Substitutions in a minibinder against a Peptostreptococcaceae cation transporter

A loop phenylalanine, set between an asparagine and an isoleucine, stands out in the binding site on this Peptostreptococcaceae cation transporter. The sequence used may be only one domain of the protein, and the binder has 66 residues.

Target: MGACSISKKEIILGGLNCAHCAEVINEKVSKLEEIEYCNLNFINKKLTLEIACDSNIDEDLVIKKVIKMINDIEPGLDIKVLRDEKIKNKEVEITLGGLNCAHC

Starting binder: SMMDFFVFLLEKVAADPDPDKFRDDLKEVKDKIKDPEDWKKLKRKLLNQFENYPDIQAVVEEELGS

This is the structural model for those sequences.
């Protein structure tokens, strides 16, 4: 199998409690060139990202950029990045009973 | 705006996930939306957001036309 597969990241935004802020976060993060899919579920406090498959993209820098954007919009969140699993996983669901939206 | 309507509904459900109260709130929003394409967008966003709340999803389907 090739070296490059779409990288899925799930980030829990603990303490997220402003629905307007959540929608702003979702819209702004969705516009990043490195992000091919972005969905922020306010009820579950879960941000699901798929990062473009490109050898010139440093995923850690993308995640740091996203975290900075989130903190600029709603500071004080307890942000946890869950294990990134390449597609083979759909993971991870620490949210309340939630399914992983990556399958929508 | 669609964002304001979406945020309003999300905050109501987060505070009290009662399908009957949500129906009333959704009807208020529905009366303010004139463009059928905006209803379709709102319906899609709400169904996605409430994936774990089938009672709320049912209200969305009933009120926004399924």

All structures and binding effects here come from computation, not experiment. Initially, the binder's first helix lies against target A19, H20, E23 and F42, while its third helix and the following loop reach target E23 and N41 through I43. Each trial alters the reference, the best binder so far, and is compared with it. Substituted residues always belong to the binder.

Trial 1 makes the substitutions M3->E and Q49->K. M3 rests against target H20 and E23, while Q49 touches target N41 and I43 and hydrogen-bonds to the F42 backbone. Swapped into the reference, the pair impairs predicted binding. The variant has no reliable placement. Repulsion between E3 and target E23 is plausible, but either change could be responsible.

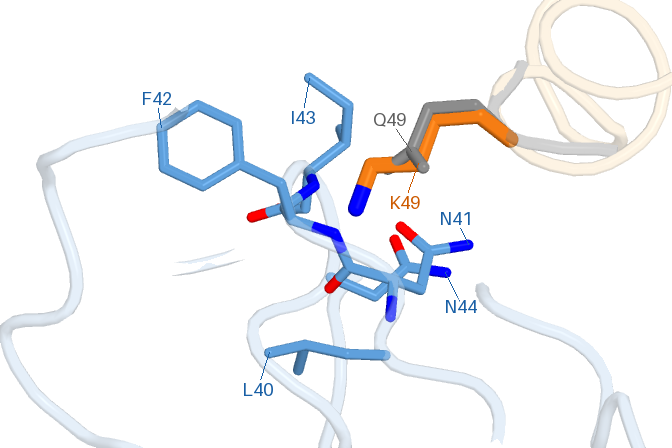
Q49->K overlaid on the earlier pose near target N41, F42 and I43, with the old side chain gray, the new one orange and target residues blue. The close-ups each come from a single predicted structure, whose polar contacts are dashed; the text follows the consensus of the predictions, so the two can differ.

Trial 2 combines E11->M and A14->D in the first helix. E11 lies against target A19, and A14 grazes target F42 and I43. Carrying both, the binder is expected to bind less well than the reference. Its position is uncertain, though a carboxylate at 14 may sit poorly beside those nonpolar side chains.

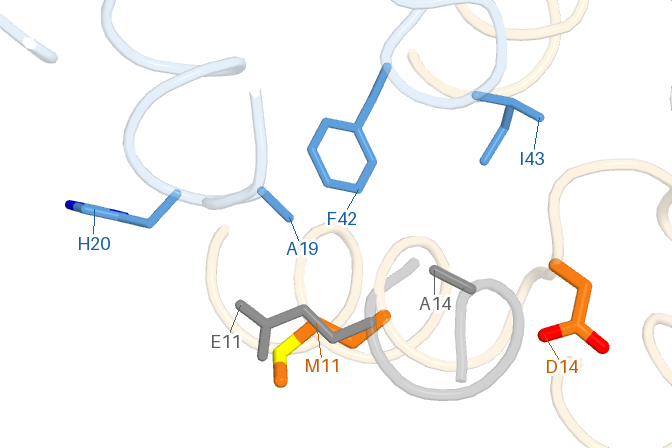
E11->M and A14->D with target A19, F42 and I43.

Trial 3 pairs E11->Q, at the contact with target A19, with Q49->W, at the hydrogen bond to the target F42 backbone. Grafting these onto the reference loosens its modelled grip. No dependable pose emerges. An indole may be too bulky at 49, although its effect is not isolated.

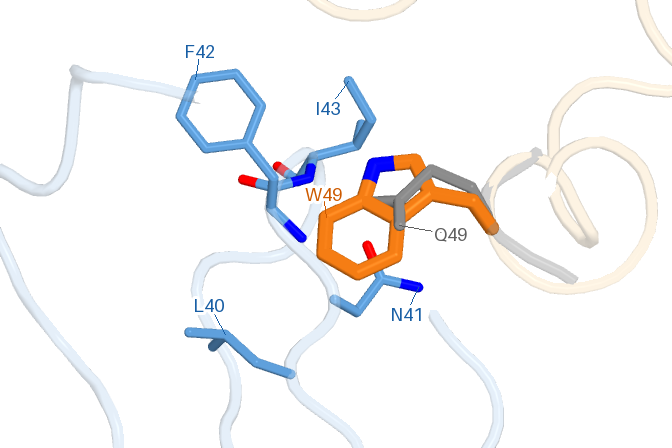
Q49->W overlaid on the earlier pose beside target L40 through I43.

Trial 4 tests F6->L, where the first-helix ring leans on target E23. This variant is predicted to bind better and becomes the reference. L6 keeps the E23 contact, and binder E11 gains a hydrogen bond to the target A19 backbone. The smaller side chain may let the helix settle more favorably.

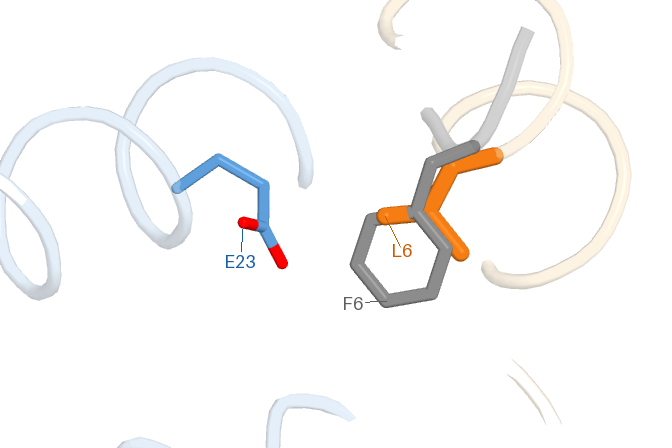
F6->L beside target E23.

Trial 5 introduces E11->Y and Q49->N. In the new reference, E11 touches target A19 and bonds to its backbone, while Q49 hydrogen-bonds to the target L40 and F42 backbones and, through its own backbone, to N41. Swapped in together, the substitutions weaken computed binding. With no trustworthy pose, the loss cannot be traced to either.

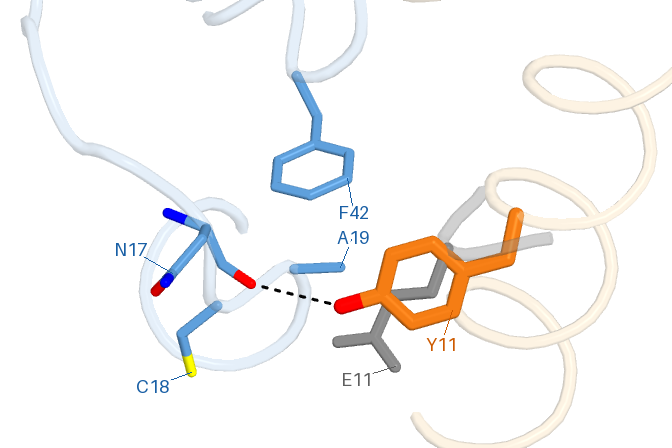
E11->Y with target N17, C18, A19 and F42.

Trial 6 joins L10->R to N52->Y. L10, in the first helix, nestles against target F42 and I43, and the loop residue N52 only brushes target N44. Carrying this pair, the binder is greatly impaired in predicted binding. Its placement is unresolved. A charge forced into a hydrophobic contact is a likely cost, though Y52 may contribute.

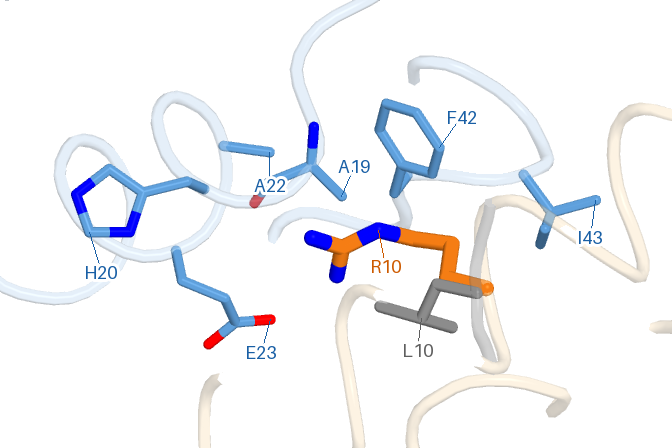
L10->R overlaid on the earlier pose near target A19, F42 and I43.

Trial 7 makes E11->A and Y53->F. E11 bonds to the target A19 backbone, and the Y53 ring, in the loop, rests on target I43. Grafting both onto the reference weakens its expected hold. The pose is uncertain. Each substitution removes a polar group, and which removal matters is unknown.

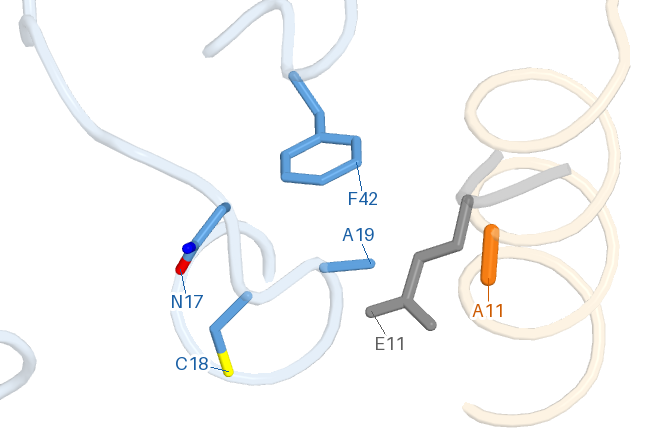
E11->A with target A19 and F42.

Trial 8 tests Q49->F alone, replacing the amide that bonds to the target L40 and F42 backbones. The variant is predicted to bind far worse and is dropped. It cannot be placed reliably. A phenyl ring offers no hydrogen bonds and adds bulk, which probably suits this exposed stretch of backbone poorly.

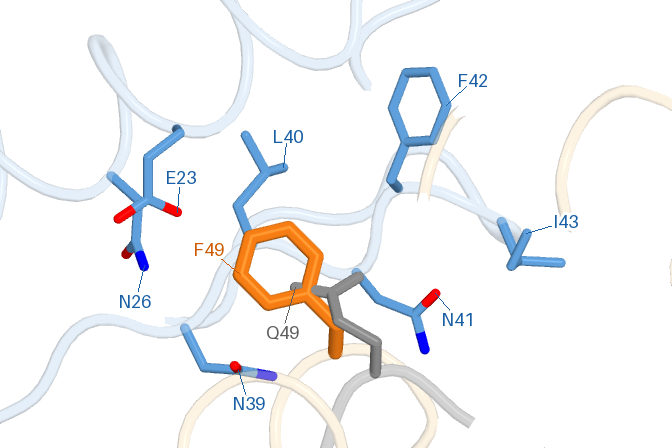
Q49->F with target N39 through I43.

Trial 9 shortens a loop residue with E51->D. The glutamate makes only glancing contact with target N41. Swapped into the reference, the change impairs modelled binding. No firm pose results, and so faint an original contact does not explain the loss.

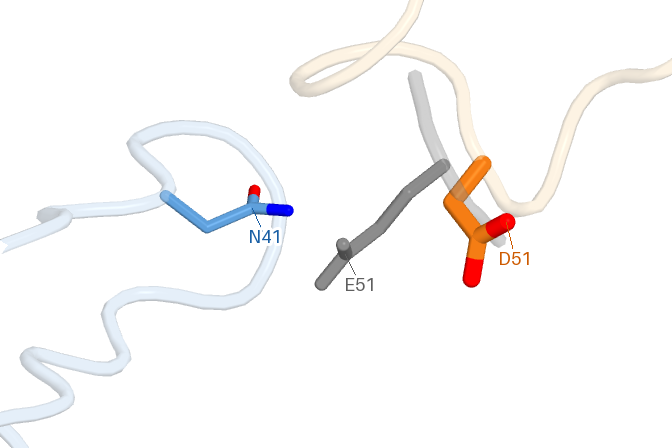
E51->D beside target N41.

Trial 10 combines K45->R and Q49->N in the third helix. K45, salt-bridged to target E23 in the starting design, has no lasting contact in the reference, and Q49 bonds to target L40, N41 and F42. Carrying both, the binder is greatly improved in predicted binding and becomes the reference.

R45 forms a salt bridge with target E23 and hydrogen-bonds to N39 and the L40 backbone, while N49 retains the bonds to N41 and F42. Binder N48 now rests against target N39 instead of bonding to it, L10 loses target I43, and E11 loses its bond to A19. The branched guanidinium plausibly links helix and strand on the target, taking over L40 from the shortened residue 49. Neither substitution is tested alone, so the gain belongs to the pair.

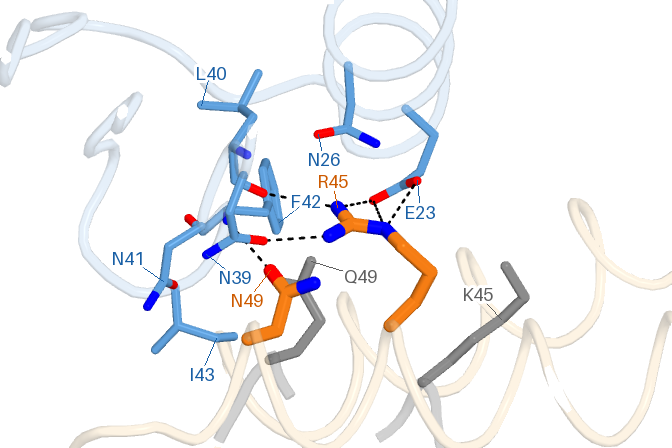
K45->R and Q49->N with target E23, N39, L40, N41 and F42.

Trial 11 makes R45->Y and E51->D. R45 engages target E23, N39 and L40, and E51 now forms a salt bridge with target K46. Grafting the pair onto the reference greatly loosens its computed grip. The pose is undetermined. Tyrosine cannot form the salt bridge to E23, and aspartate was already unfavorable at 51, so both may contribute.

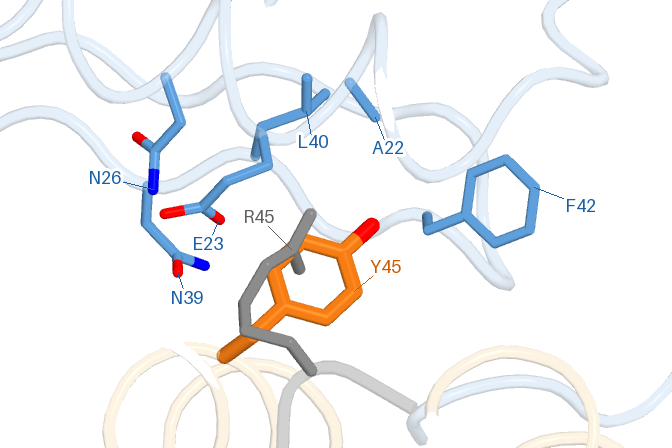
R45->Y with target E23, N39 and L40.

Trial 12 enlarges the ring resting on target I43 through Y53->W. The variant is expected to bind far worse and is discarded. W53 still lies against I43, so the contacts do not account for the drop. The larger ring may fit the binder's loop poorly.

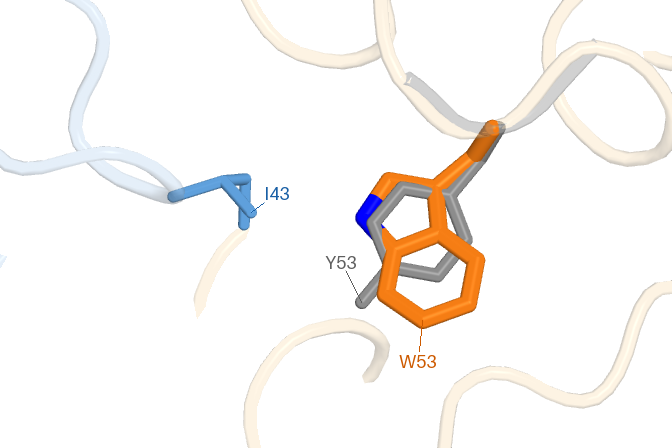
Y53->W beside target I43, with the old binder overlaid on the new pose.

Trial 13 applies E51->Q to the partner of target K46. Swapped into the reference, the change severely impairs predicted binding. Q51 loses the salt bridge and only skims target N39 and N41. Together with the aspartate result, this suggests that position 51 needs both the charge and the reach of glutamate.

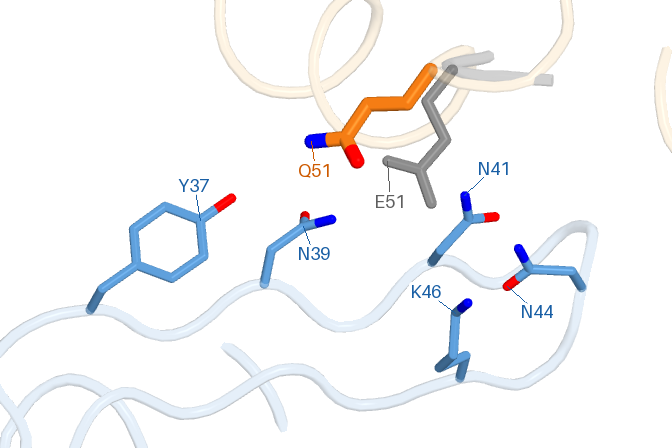
E51->Q with target N39, N41 and K46.

Trial 14 pairs E11->Q with R45->S. E11 touches target A19, and R45 spans target E23, N39 and L40. Carrying these, the binder falls far below the reference in modelled binding. No credible placement is found. Serine is uncharged and probably too short to reach arginine's partners, although Q11 may share the blame.

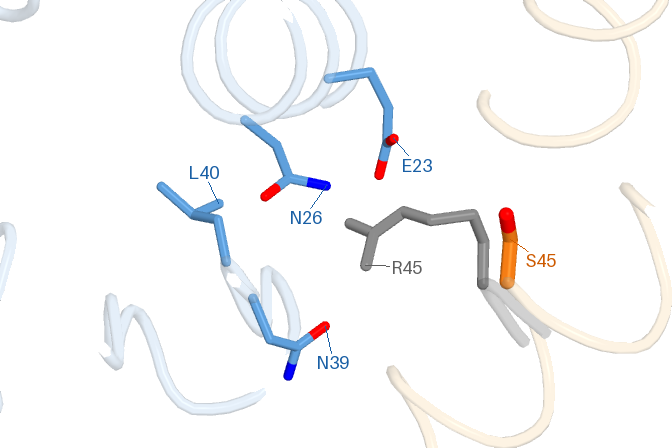
R45->S with target E23, N39 and L40.

Trial 15 puts E11->V and R45->T at the same positions, facing target A19 and E23 respectively. Grafting them onto the reference sharply weakens its predicted hold. The pose is again uncertain. Loss of arginine is the common feature of trials 11, 14 and 15, and beta-branched residues may also strain both helices here.

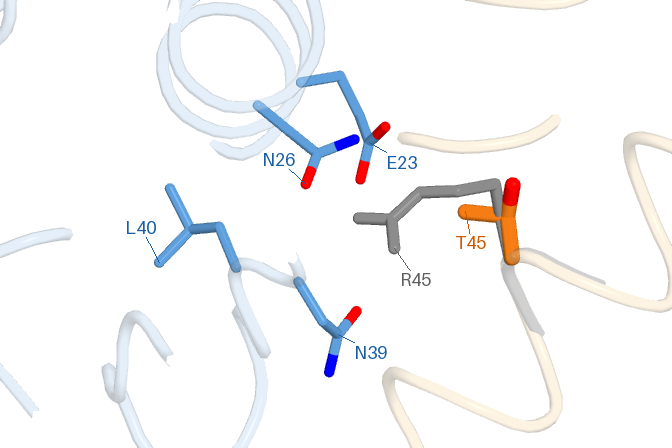
R45->T overlaid on the earlier pose near target E23, N39 and L40.

Trial 16 tests N52->D, at a loop residue that now hydrogen-bonds to target N44. The variant is computed to bind better and becomes the reference. D52 keeps that bond, so no new contact explains the gain. A carboxylate may simply be a better acceptor for the N44 amide.

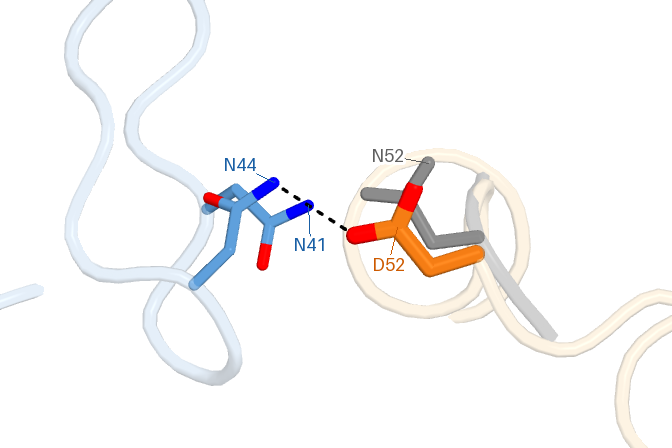
N52->D with target N41 and N44.

Trial 17 combines E11->Y and F50->L. E11 lies against target A19, and the loop residue F50 against target I43. Swapped into the reference, the pair boosts predicted binding and is carried forward. Y11 hydrogen-bonds to the target A19 backbone and rests on A19 and F42, while L50 has no persistent target contact. Binder E51 and the N48 backbone each gain a hydrogen bond to target N39. Tyrosine's ring and hydroxyl seem suited to this mixed surface, but its effect is not separated from that of L50. The same substitution accompanied a loss in trial 5, so its value may depend on the surrounding residues.

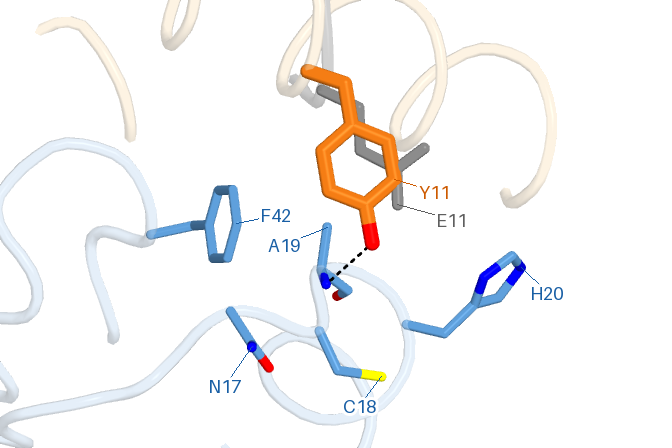
E11->Y with target A19, H20 and F42.

Trial 18 makes Y11->W and E51->S. Y11 engages target A19 and F42, and E51 hydrogen-bonds to target N39 and N41. This variant is predicted to bind far worse and is dropped. W11 touches target N17 instead of its former partners, and S51 keeps only the bond to N41. Both positions give up contacts, so either could drive the decline.

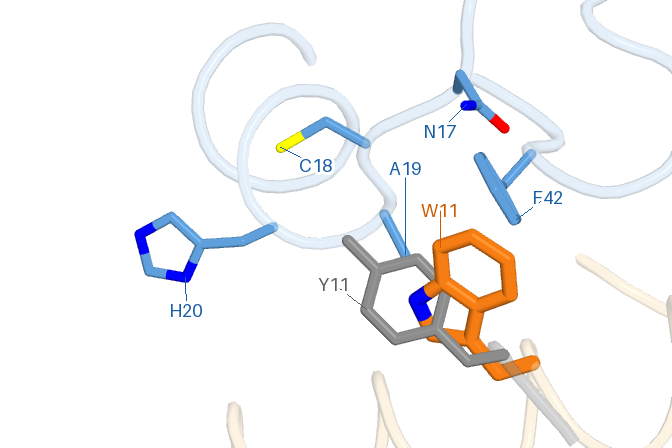
Y11->W with target N17, A19 and F42.

The best design overall is the one from trial 17, carrying F6->L, E11->Y, K45->R, Q49->N, F50->L and N52->D. It is predicted to bind far better than the starting binder, and its interface is modelled with confidence.

Final binder: SMMDFLVFLLYKVAADPDPDKFRDDLKEVKDKIKDPEDWKKLKRRLLNNLEDYPDIQAVVEEELGS

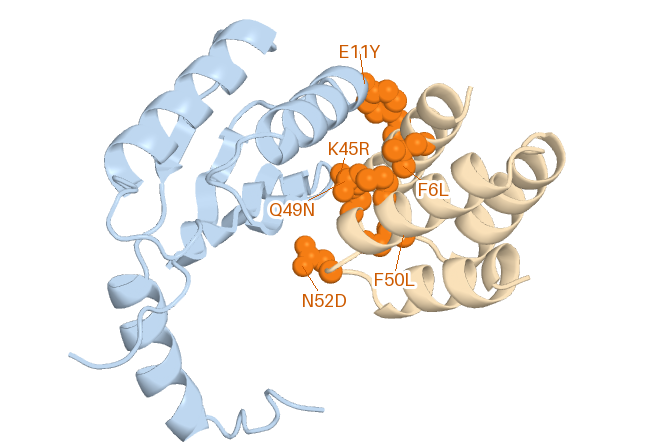
The final complex, with the target pale blue, the binder pale orange and side chains that differ from the start as orange spheres.

The predictions favor a binder that covers the target's nonpolar patch and meets the neighboring strand with polar groups. On the first helix, M3, L6, V7, L10 and V13 supply hydrophobic contact across target A19, H20, E23, F42 and I43, with leucine preferred to phenylalanine at 6. Tyrosine at 11, adopted with leucine at 50, adds ring contact and a bond to the target A19 backbone. On the polar side, the models favor arginine at 45 for target E23, N39 and L40, asparagines at 48 and 49 for N39, N41 and F42, glutamate at 51 for N39 and N41, and aspartate at 52 for N44. Tyrosine at 53 covers target I43.

The clearest predicted liabilities, each tested alone, are phenylalanine at 49, tryptophan at 53, and a shorter or neutral side chain at 51. Paired substitutions argue more tentatively against replacing R45, placing charge at 3, 10 or 14, and putting tryptophan at 11 or 49.